The target is a DUF1579 domain-containing protein from Alkalilimnicola.

Target sequence: MTEKSNKPGDMPEWLLGAWRLQRAEPGVQILPGTGMEFRRDGKLCYRIPMEEEVHIFELEYEIEGDWLRTQHDPADHAQAVRFCLAEDGSLELDFNGTRAWFRREGLH

Starting nanobody, numbered sequentially along its chain: QVQLVESGGGLVQSGDSLRLSCTASGRTSSIYLMGWYRQAPGKRRELVADIYSDGSTKYADSVKGRFTISRDNTKDTVYLQMNSLKPEDTAVYYCNALTYNFPLLYWGKGTQVTVSS

Both the structures and the binding outcomes described here are computed, by scoring interfaces that a model generates, and none has been measured.

The first mutant carries Y100F and F102E, both in CDR3 of the binder. The first swap removes a hydroxyl and keeps the ring; the second trades a ring for a negative charge. The model gives the starting nanobody, which serves as the reference, no dependable placement on the target, so the old contacts are unknown. The mutant scores below the reference, which stays. It has no dependable placement either, so the contacts cannot say why.

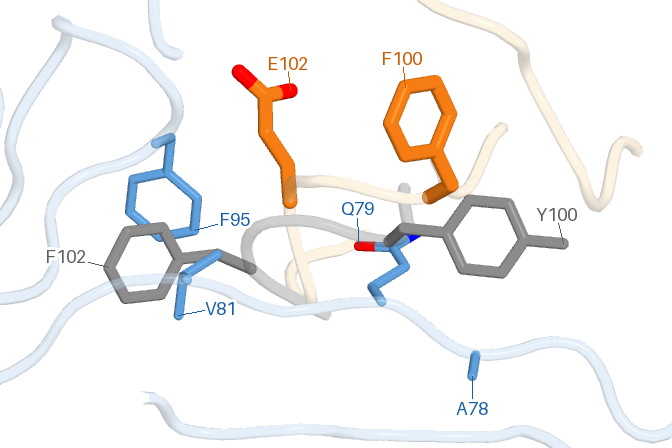
Close-up of F102E and Y100F, with old side chains gray, new ones orange and the target's A78, Q79, V81 and F95 blue. In every panel, a dashed line is a polar contact in that particular model; the text goes by what most predictions agree on, which may be fewer bonds.

The next mutant changes CDR1 of the binder: R27L removes a positive charge, S29N enlarges a small polar side chain, and Y32F removes a hydroxyl. What the old residues touch is again unknown. The mutant comes out behind in the prediction, and the reference is kept. With no trustworthy pose on either side, the contacts offer no explanation.

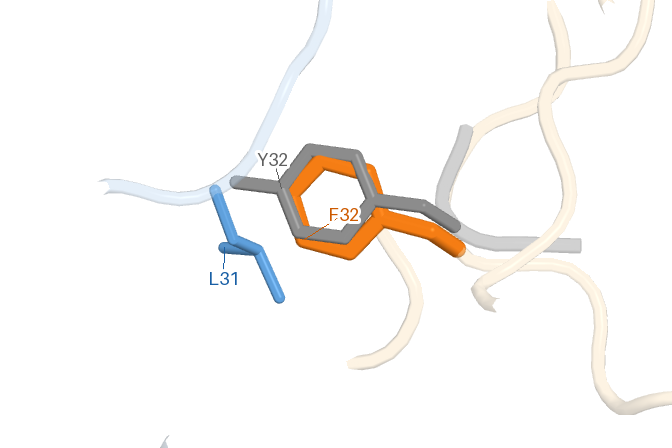
Close-up of Y32F, with the target's L31 drawn.

S29I in CDR1 now joins F102P and L104I in CDR3. All three new side chains are nonpolar, and the old ones still have no contacts that can be relied on. This mutant comes out ahead in the prediction and becomes the reference. It also gains a definite pose: P102 lies against the target's I30 and F95, and I104 against V28 and Q29, while I29 has no lasting contact. A likely reason is that nonpolar CDR3 side chains suit this largely nonpolar patch, though the three swaps are not separated.

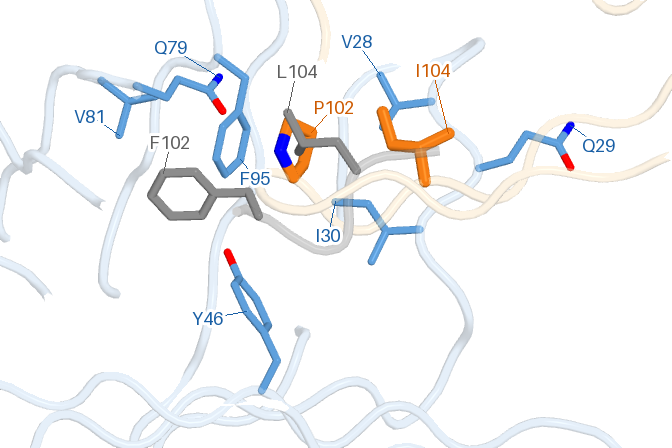
Close-up of F102P and L104I, with the target's V28, Q29, I30, Y46, Q79, V81 and F95.

The following mutant combines L33N in CDR1 with Y100F and P102T in CDR3. In the reference, L33 rests on the target's H55, and P102 on I30 and F95. Y100 lies along F57, L59, H72, A75 and H77, and hydrogen-bonds to H72. The trio is expected to reduce affinity greatly, so the reference stands. The modelled pose is no longer reliable. Phenylalanine has no hydroxyl with which to replace the bond to H72, which may contribute, but the other two swaps could matter as much.

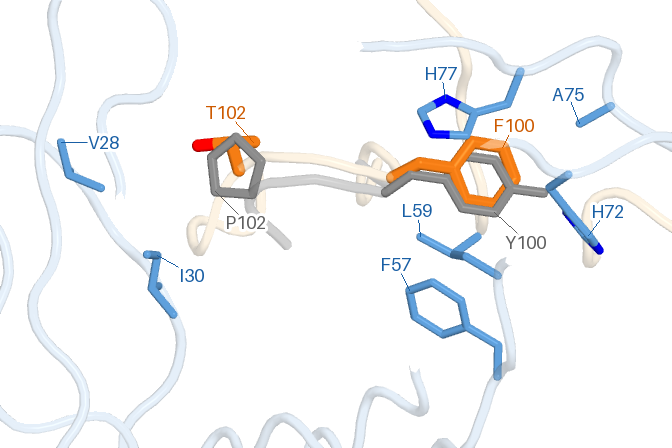
Close-up of Y100F and P102T, the mutant laid onto the earlier pose, with the target's V28, I30, F57, L59, H72, A75 and H77.

T99L, Y100N and N101Q alter three neighbors in CDR3. T99 only grazes the target's F57, and Y100 has the contacts just described. N101 sits against Y46 and hydrogen-bonds to it, while its backbone bonds to Q79. The calculation strongly disfavors this mutant, and the reference does not change. The placement becomes uncertain. Asparagine at 100 has no ring to lay against F57 and L59, a plausible part of the loss.

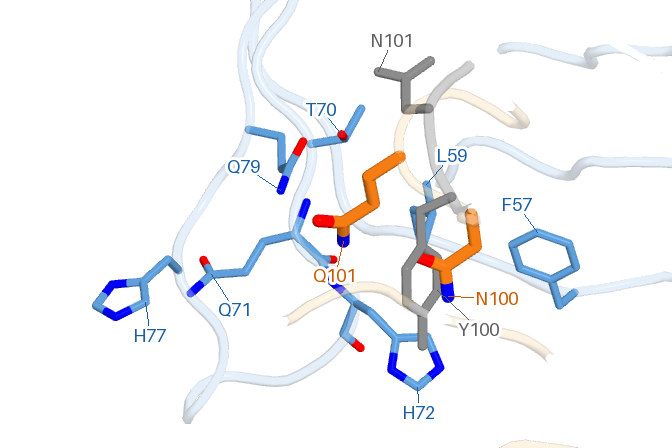
Close-up of N101Q and Y100N, with the target's F57, L59, T70, Q71, H72, H77 and Q79.

Y32D in CDR1 is paired with I104F in CDR3. Y32 lies against the target's F57, and I104 against V28 and Q29. The pair scores far above the reference and replaces it. F104 now covers Q29, I30 and F95, whereas D32 makes only slight contact with H72. Elsewhere, the binder's N101 gains L59 and a side-chain hydrogen bond to the backbone of T70, while S30 loses H77 and Y52 loses H55. The larger aromatic side chain facing F95 probably helps, but the pair does not show what Y32D contributes.

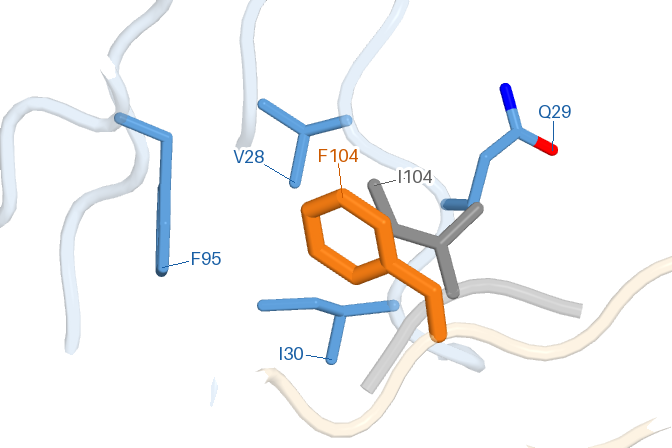
Close-up of I104F, with the target's V28, Q29, I30 and F95.

N96I, L98R and N101S all fall in CDR3. N96 has a slight contact with the target's M50, and L98 with H55 and F57. N101 is more engaged: it lies against L59, T70 and Q79, and its side chain hydrogen-bonds to both the backbone and the side chain of T70. This mutant is expected to hurt binding badly, and the reference is retained. No reliable pose remains. Serine is shorter than asparagine and may not keep those bonds, although L98R also brings a charge close to nonpolar F57.

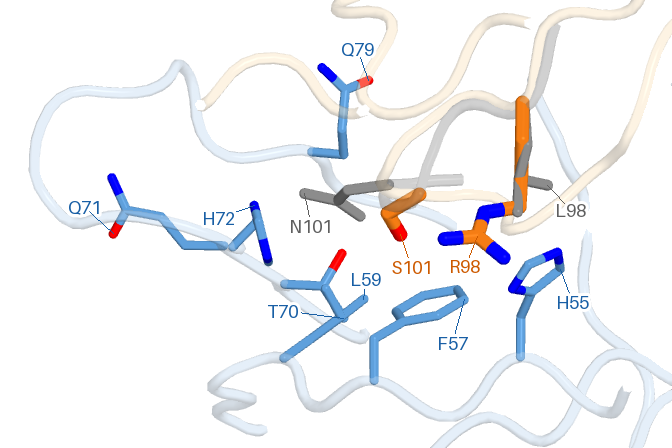
Close-up of N101S and L98R, the mutant laid onto the earlier pose, with the target's H55, F57, L59, T70, Q71, H72 and Q79.

D50N in CDR2 accompanies N101R in CDR3. D50 is a negative charge close to the target's E53, also negative, so D50N removes a repulsion. N101 has the same contacts with L59, T70 and Q79 as before. Even so, the mutant scores far below the reference, which is carried on. The pose is lost. Arginine is much larger than asparagine and charged, so it may not fit the same place; any benefit from D50N cannot be seen here.

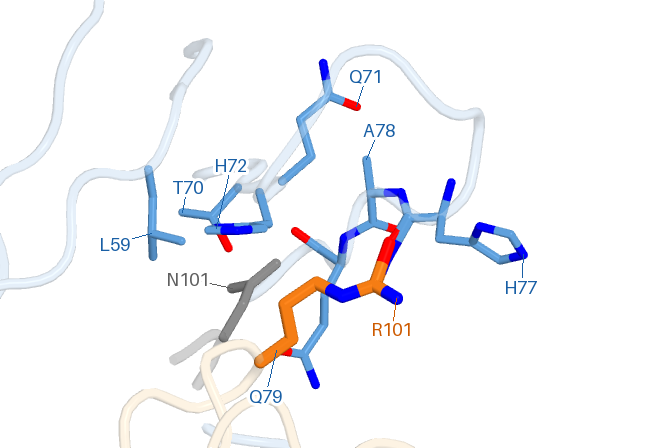
Close-up of N101R, with the target's L59, T70, Q71, H72, H77, A78 and Q79.

Y100Q and P103E both put polar side chains into CDR3. Y100 lies against the target's F57 and H72, and P103 against I30 and Y46. The calculation disfavors the pair by a wide margin, and the reference remains. Neither new residue has a dependable position. A negative charge next to nonpolar I30 is a likely cost, as is the loss of the ring at 100.

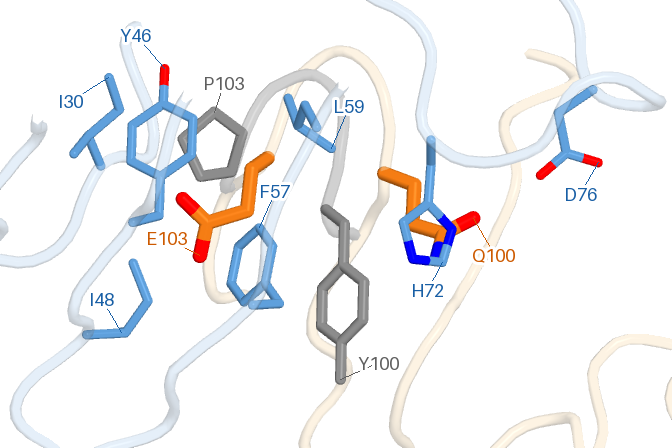
Close-up of P103E and Y100Q, the mutant laid onto the earlier pose, with the target's I30, Y46, I48, F57, L59, H72 and D76.

D32Y in CDR1 restores the tyrosine of the starting nanobody, and Y52T shortens a CDR2 side chain. D32 has only a marginal contact with the target's H72, and Y52 with H55. The mutant is favored by the calculation and becomes the reference. Y32 now hydrogen-bonds to H55 and lies against both H55 and F57, while T52 has no lasting contact. The binder's Y37 also gains a hydrogen bond to E51, though R45 loses its salt bridge there. An aromatic side chain with a hydroxyl seems to suit H55 and F57, but the part played by Y52T is not isolated.

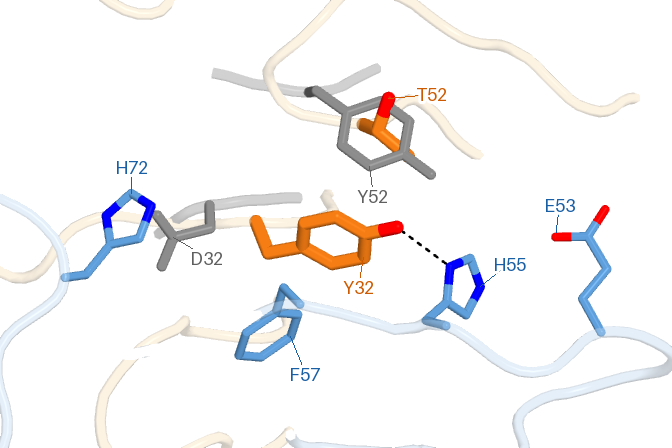
Close-up of D32Y and Y52T, with the target's E53, H55, F57 and H72.

F104D and L105V are adjacent in CDR3. F104 covers the target's V28, Q29, I30 and F95. L105 lies against L31 and M50, and its backbone pairs with that of Q29. This mutant is expected to reduce affinity sharply, so the reference holds. The pose shifts. D104 hydrogen-bonds to the backbone of Q29 and I30 but no longer covers V28 or F95, and V105 keeps its nonpolar neighbors without the backbone bond. The new polar bonds probably do not repay the lost nonpolar contact.

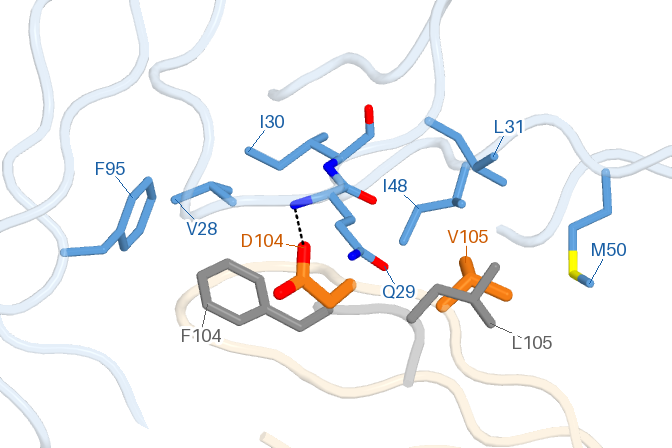
Close-up of F104D and L105V, with the target's V28, Q29, I30, L31, I48, M50 and F95.

Y100G and F104L trim two CDR3 side chains. Y100 touches the target's F57 and H72, and F104 covers V28, Q29, I30 and F95. The mutant comes out far behind in the prediction, and the reference is unchanged. G100 offers only faint contact, L104 reaches just I30, and the binder's Y32 loses H55. Losing two aromatic rings at once is the likely cause, with no way to divide the blame.

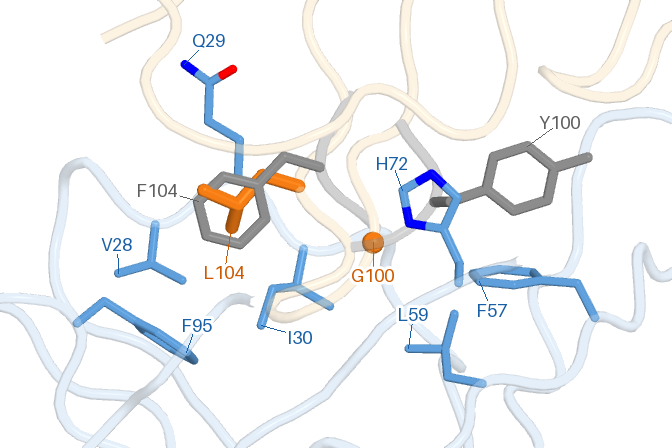
Close-up of F104L and Y100G, with the target's V28, Q29, I30, F57, L59, H72 and F95.

T28S in CDR1 goes with P102I in CDR3. T28 lies against the target's H77, and P102 against F95. Both swaps look mild, one polar for polar and one nonpolar for nonpolar. The pair nonetheless scores far below the reference, which stays in place. The model no longer gives a trustworthy pose, and the contacts do not explain so large a drop.

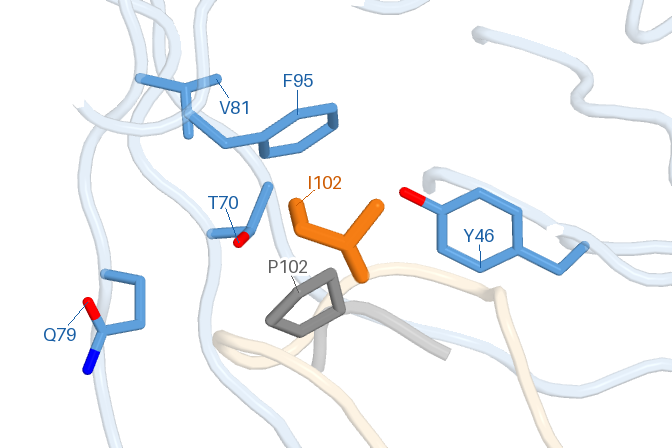
Close-up of P102I, with the target's Y46, T70, Q79, V81 and F95.

P102L, L105F and Y106F keep this end of CDR3 nonpolar or aromatic. P102 meets the target's F95, L105 meets L31 and M50 and pairs by backbone with Q29, and Y106 just reaches Q29. A large loss of affinity is predicted, and the reference is kept. Yet L102 touches V81 and F95, F105 retains all of its predecessor's contacts, and F106 sits more firmly on Q29. Elsewhere, Y37 loses its hydrogen bond to E51 and N101 its contact with L59. These changes only partly account for the size of the fall.

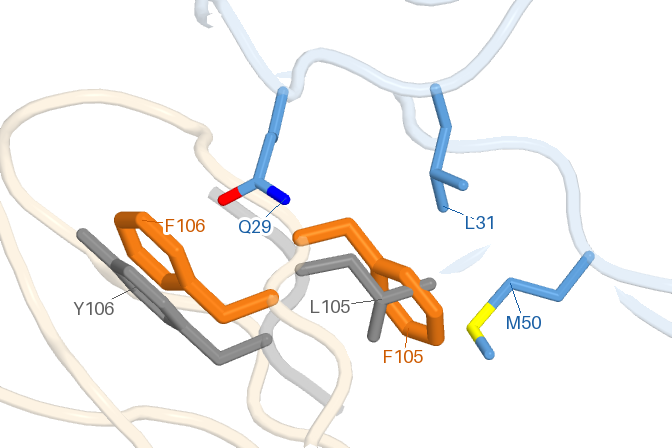
Close-up of L105F and Y106F, with the target's Q29, L31 and M50.

Y32N in CDR1 is combined with T99D and F104W in CDR3. Y32 bonds to the target's H55 and lies against H55 and F57, T99 skims F57, and F104 covers V28, Q29, I30 and F95. The calculation disfavors the mutant heavily, leaving the reference as it was. The pose becomes unreliable. Asparagine has no ring to offer F57, a likely contributor, while the effect of tryptophan at 104 stays hidden among the three swaps.

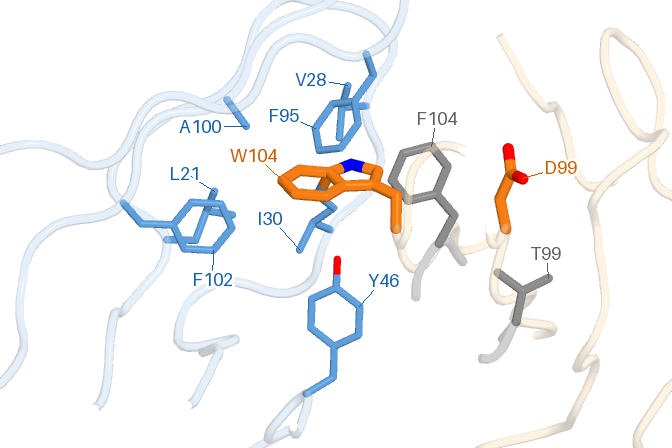
Close-up of F104W and T99D, with the target's L21, V28, I30, Y46, F95, A100 and F102.

S30H in CDR1 comes with P103L in CDR3. S30 makes marginal contact with the target's H72, and P103 lies against Y46 and I48. The pair is expected to hurt binding severely, and the reference survives. No dependable placement is left. Leucine is as nonpolar as proline, so polarity at 103 does not explain the result, and the contacts give no other answer.

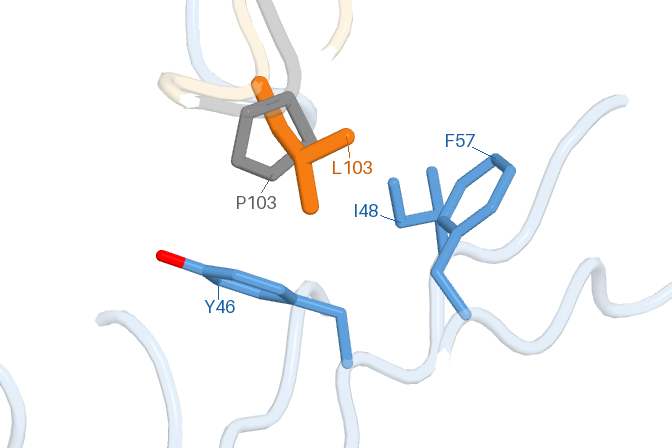
Close-up of P103L, with the target's Y46, I48 and F57.

T28W in CDR1 joins Y100R in CDR3. T28 lies against the target's H77, and Y100 against F57 and H72. The mutant scores below the reference, which is retained. W28 still meets H77, but R100 holds only H72. The binder's L98 gains F57 and Y106 gains Q29, without making up the difference. Arginine lacks the aromatic ring that tyrosine offers F57, which may be why.

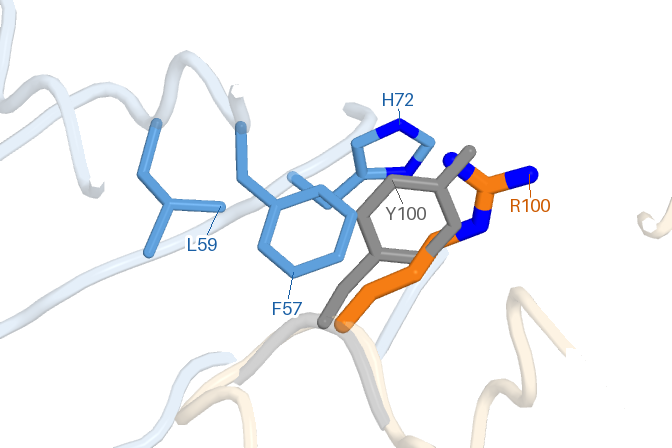
Close-up of Y100R, with the target's F57, L59 and H72.

R27T in CDR1 is made with Y100T and L105H in CDR3. R27 has a slight contact with the target's Q79, Y100 lies against F57 and H72, and L105 meets L31 and M50 while its backbone pairs with Q29. This mutant falls far behind in the prediction, and the reference remains. Its pose cannot be relied on. Histidine is more polar than leucine and probably suits L31 and M50 less well, but threonine at 100 also gives up a ring.

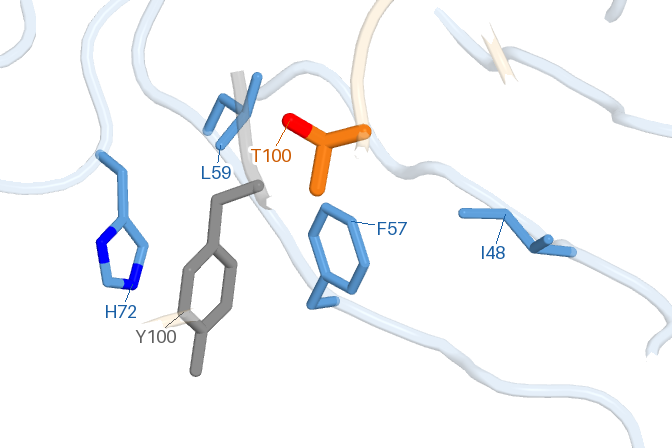
Close-up of Y100T, the mutant laid onto the earlier pose, with the target's I48, F57, L59 and H72.

The best design overall is therefore the mutant that gained D32Y and Y52T. It differs from the starting nanobody by S29I, Y52T, F102P and L104F, and is predicted to bind far better.

Final sequence: QVQLVESGGGLVQSGDSLRLSCTASGRTISIYLMGWYRQAPGKRRELVADITSDGSTKYADSVKGRFTISRDNTKDTVYLQMNSLKPEDTAVYYCNALTYNPPFLYWGKGTQVTVSS

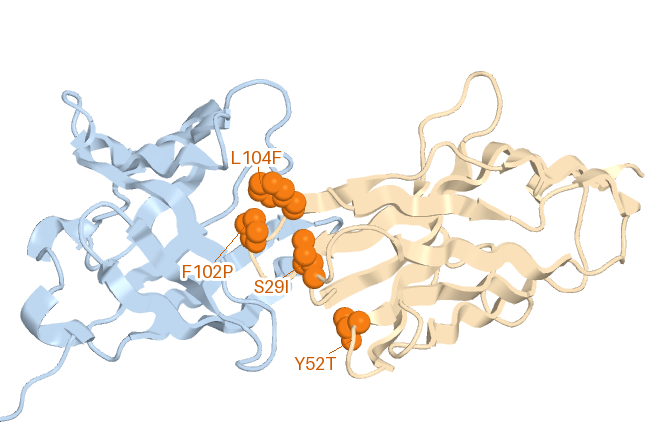
The whole final complex, with the target pale blue, the binder pale orange and the side chains that differ from the start shown as orange spheres.

What this target wants, as far as the predictions go, is a mostly nonpolar and aromatic CDR3 with a few well-placed polar groups. Position 104 favors phenylalanine over V28, I30 and F95; isoleucine, leucine, aspartate and tryptophan all appear in lower-ranked designs. Prolines are favored at 102, facing F95, and at 103, facing Y46 and I48, and even other nonpolar residues there accompany large losses. Leucine is favored at 105, against L31 and M50.

Tyrosine is favored at 100, where it meets F57 and H72, and at 32, where it meets H55 and F57. Asparagine is favored at 101, where it is compact enough to lie against L59 and bond to T70; glutamine, serine and arginine all come with large losses. At the acidic edge of the site, the binder's K58 forms a salt bridge with E53 and Y37 hydrogen-bonds to E51, though neither position is varied.

The predictions advise against placing charge at 98, 103 or 104, and against giving up the ring at 100. Every mutant combines swaps, so these preferences belong to sets of changes, and the share owed to any single position remains an inference.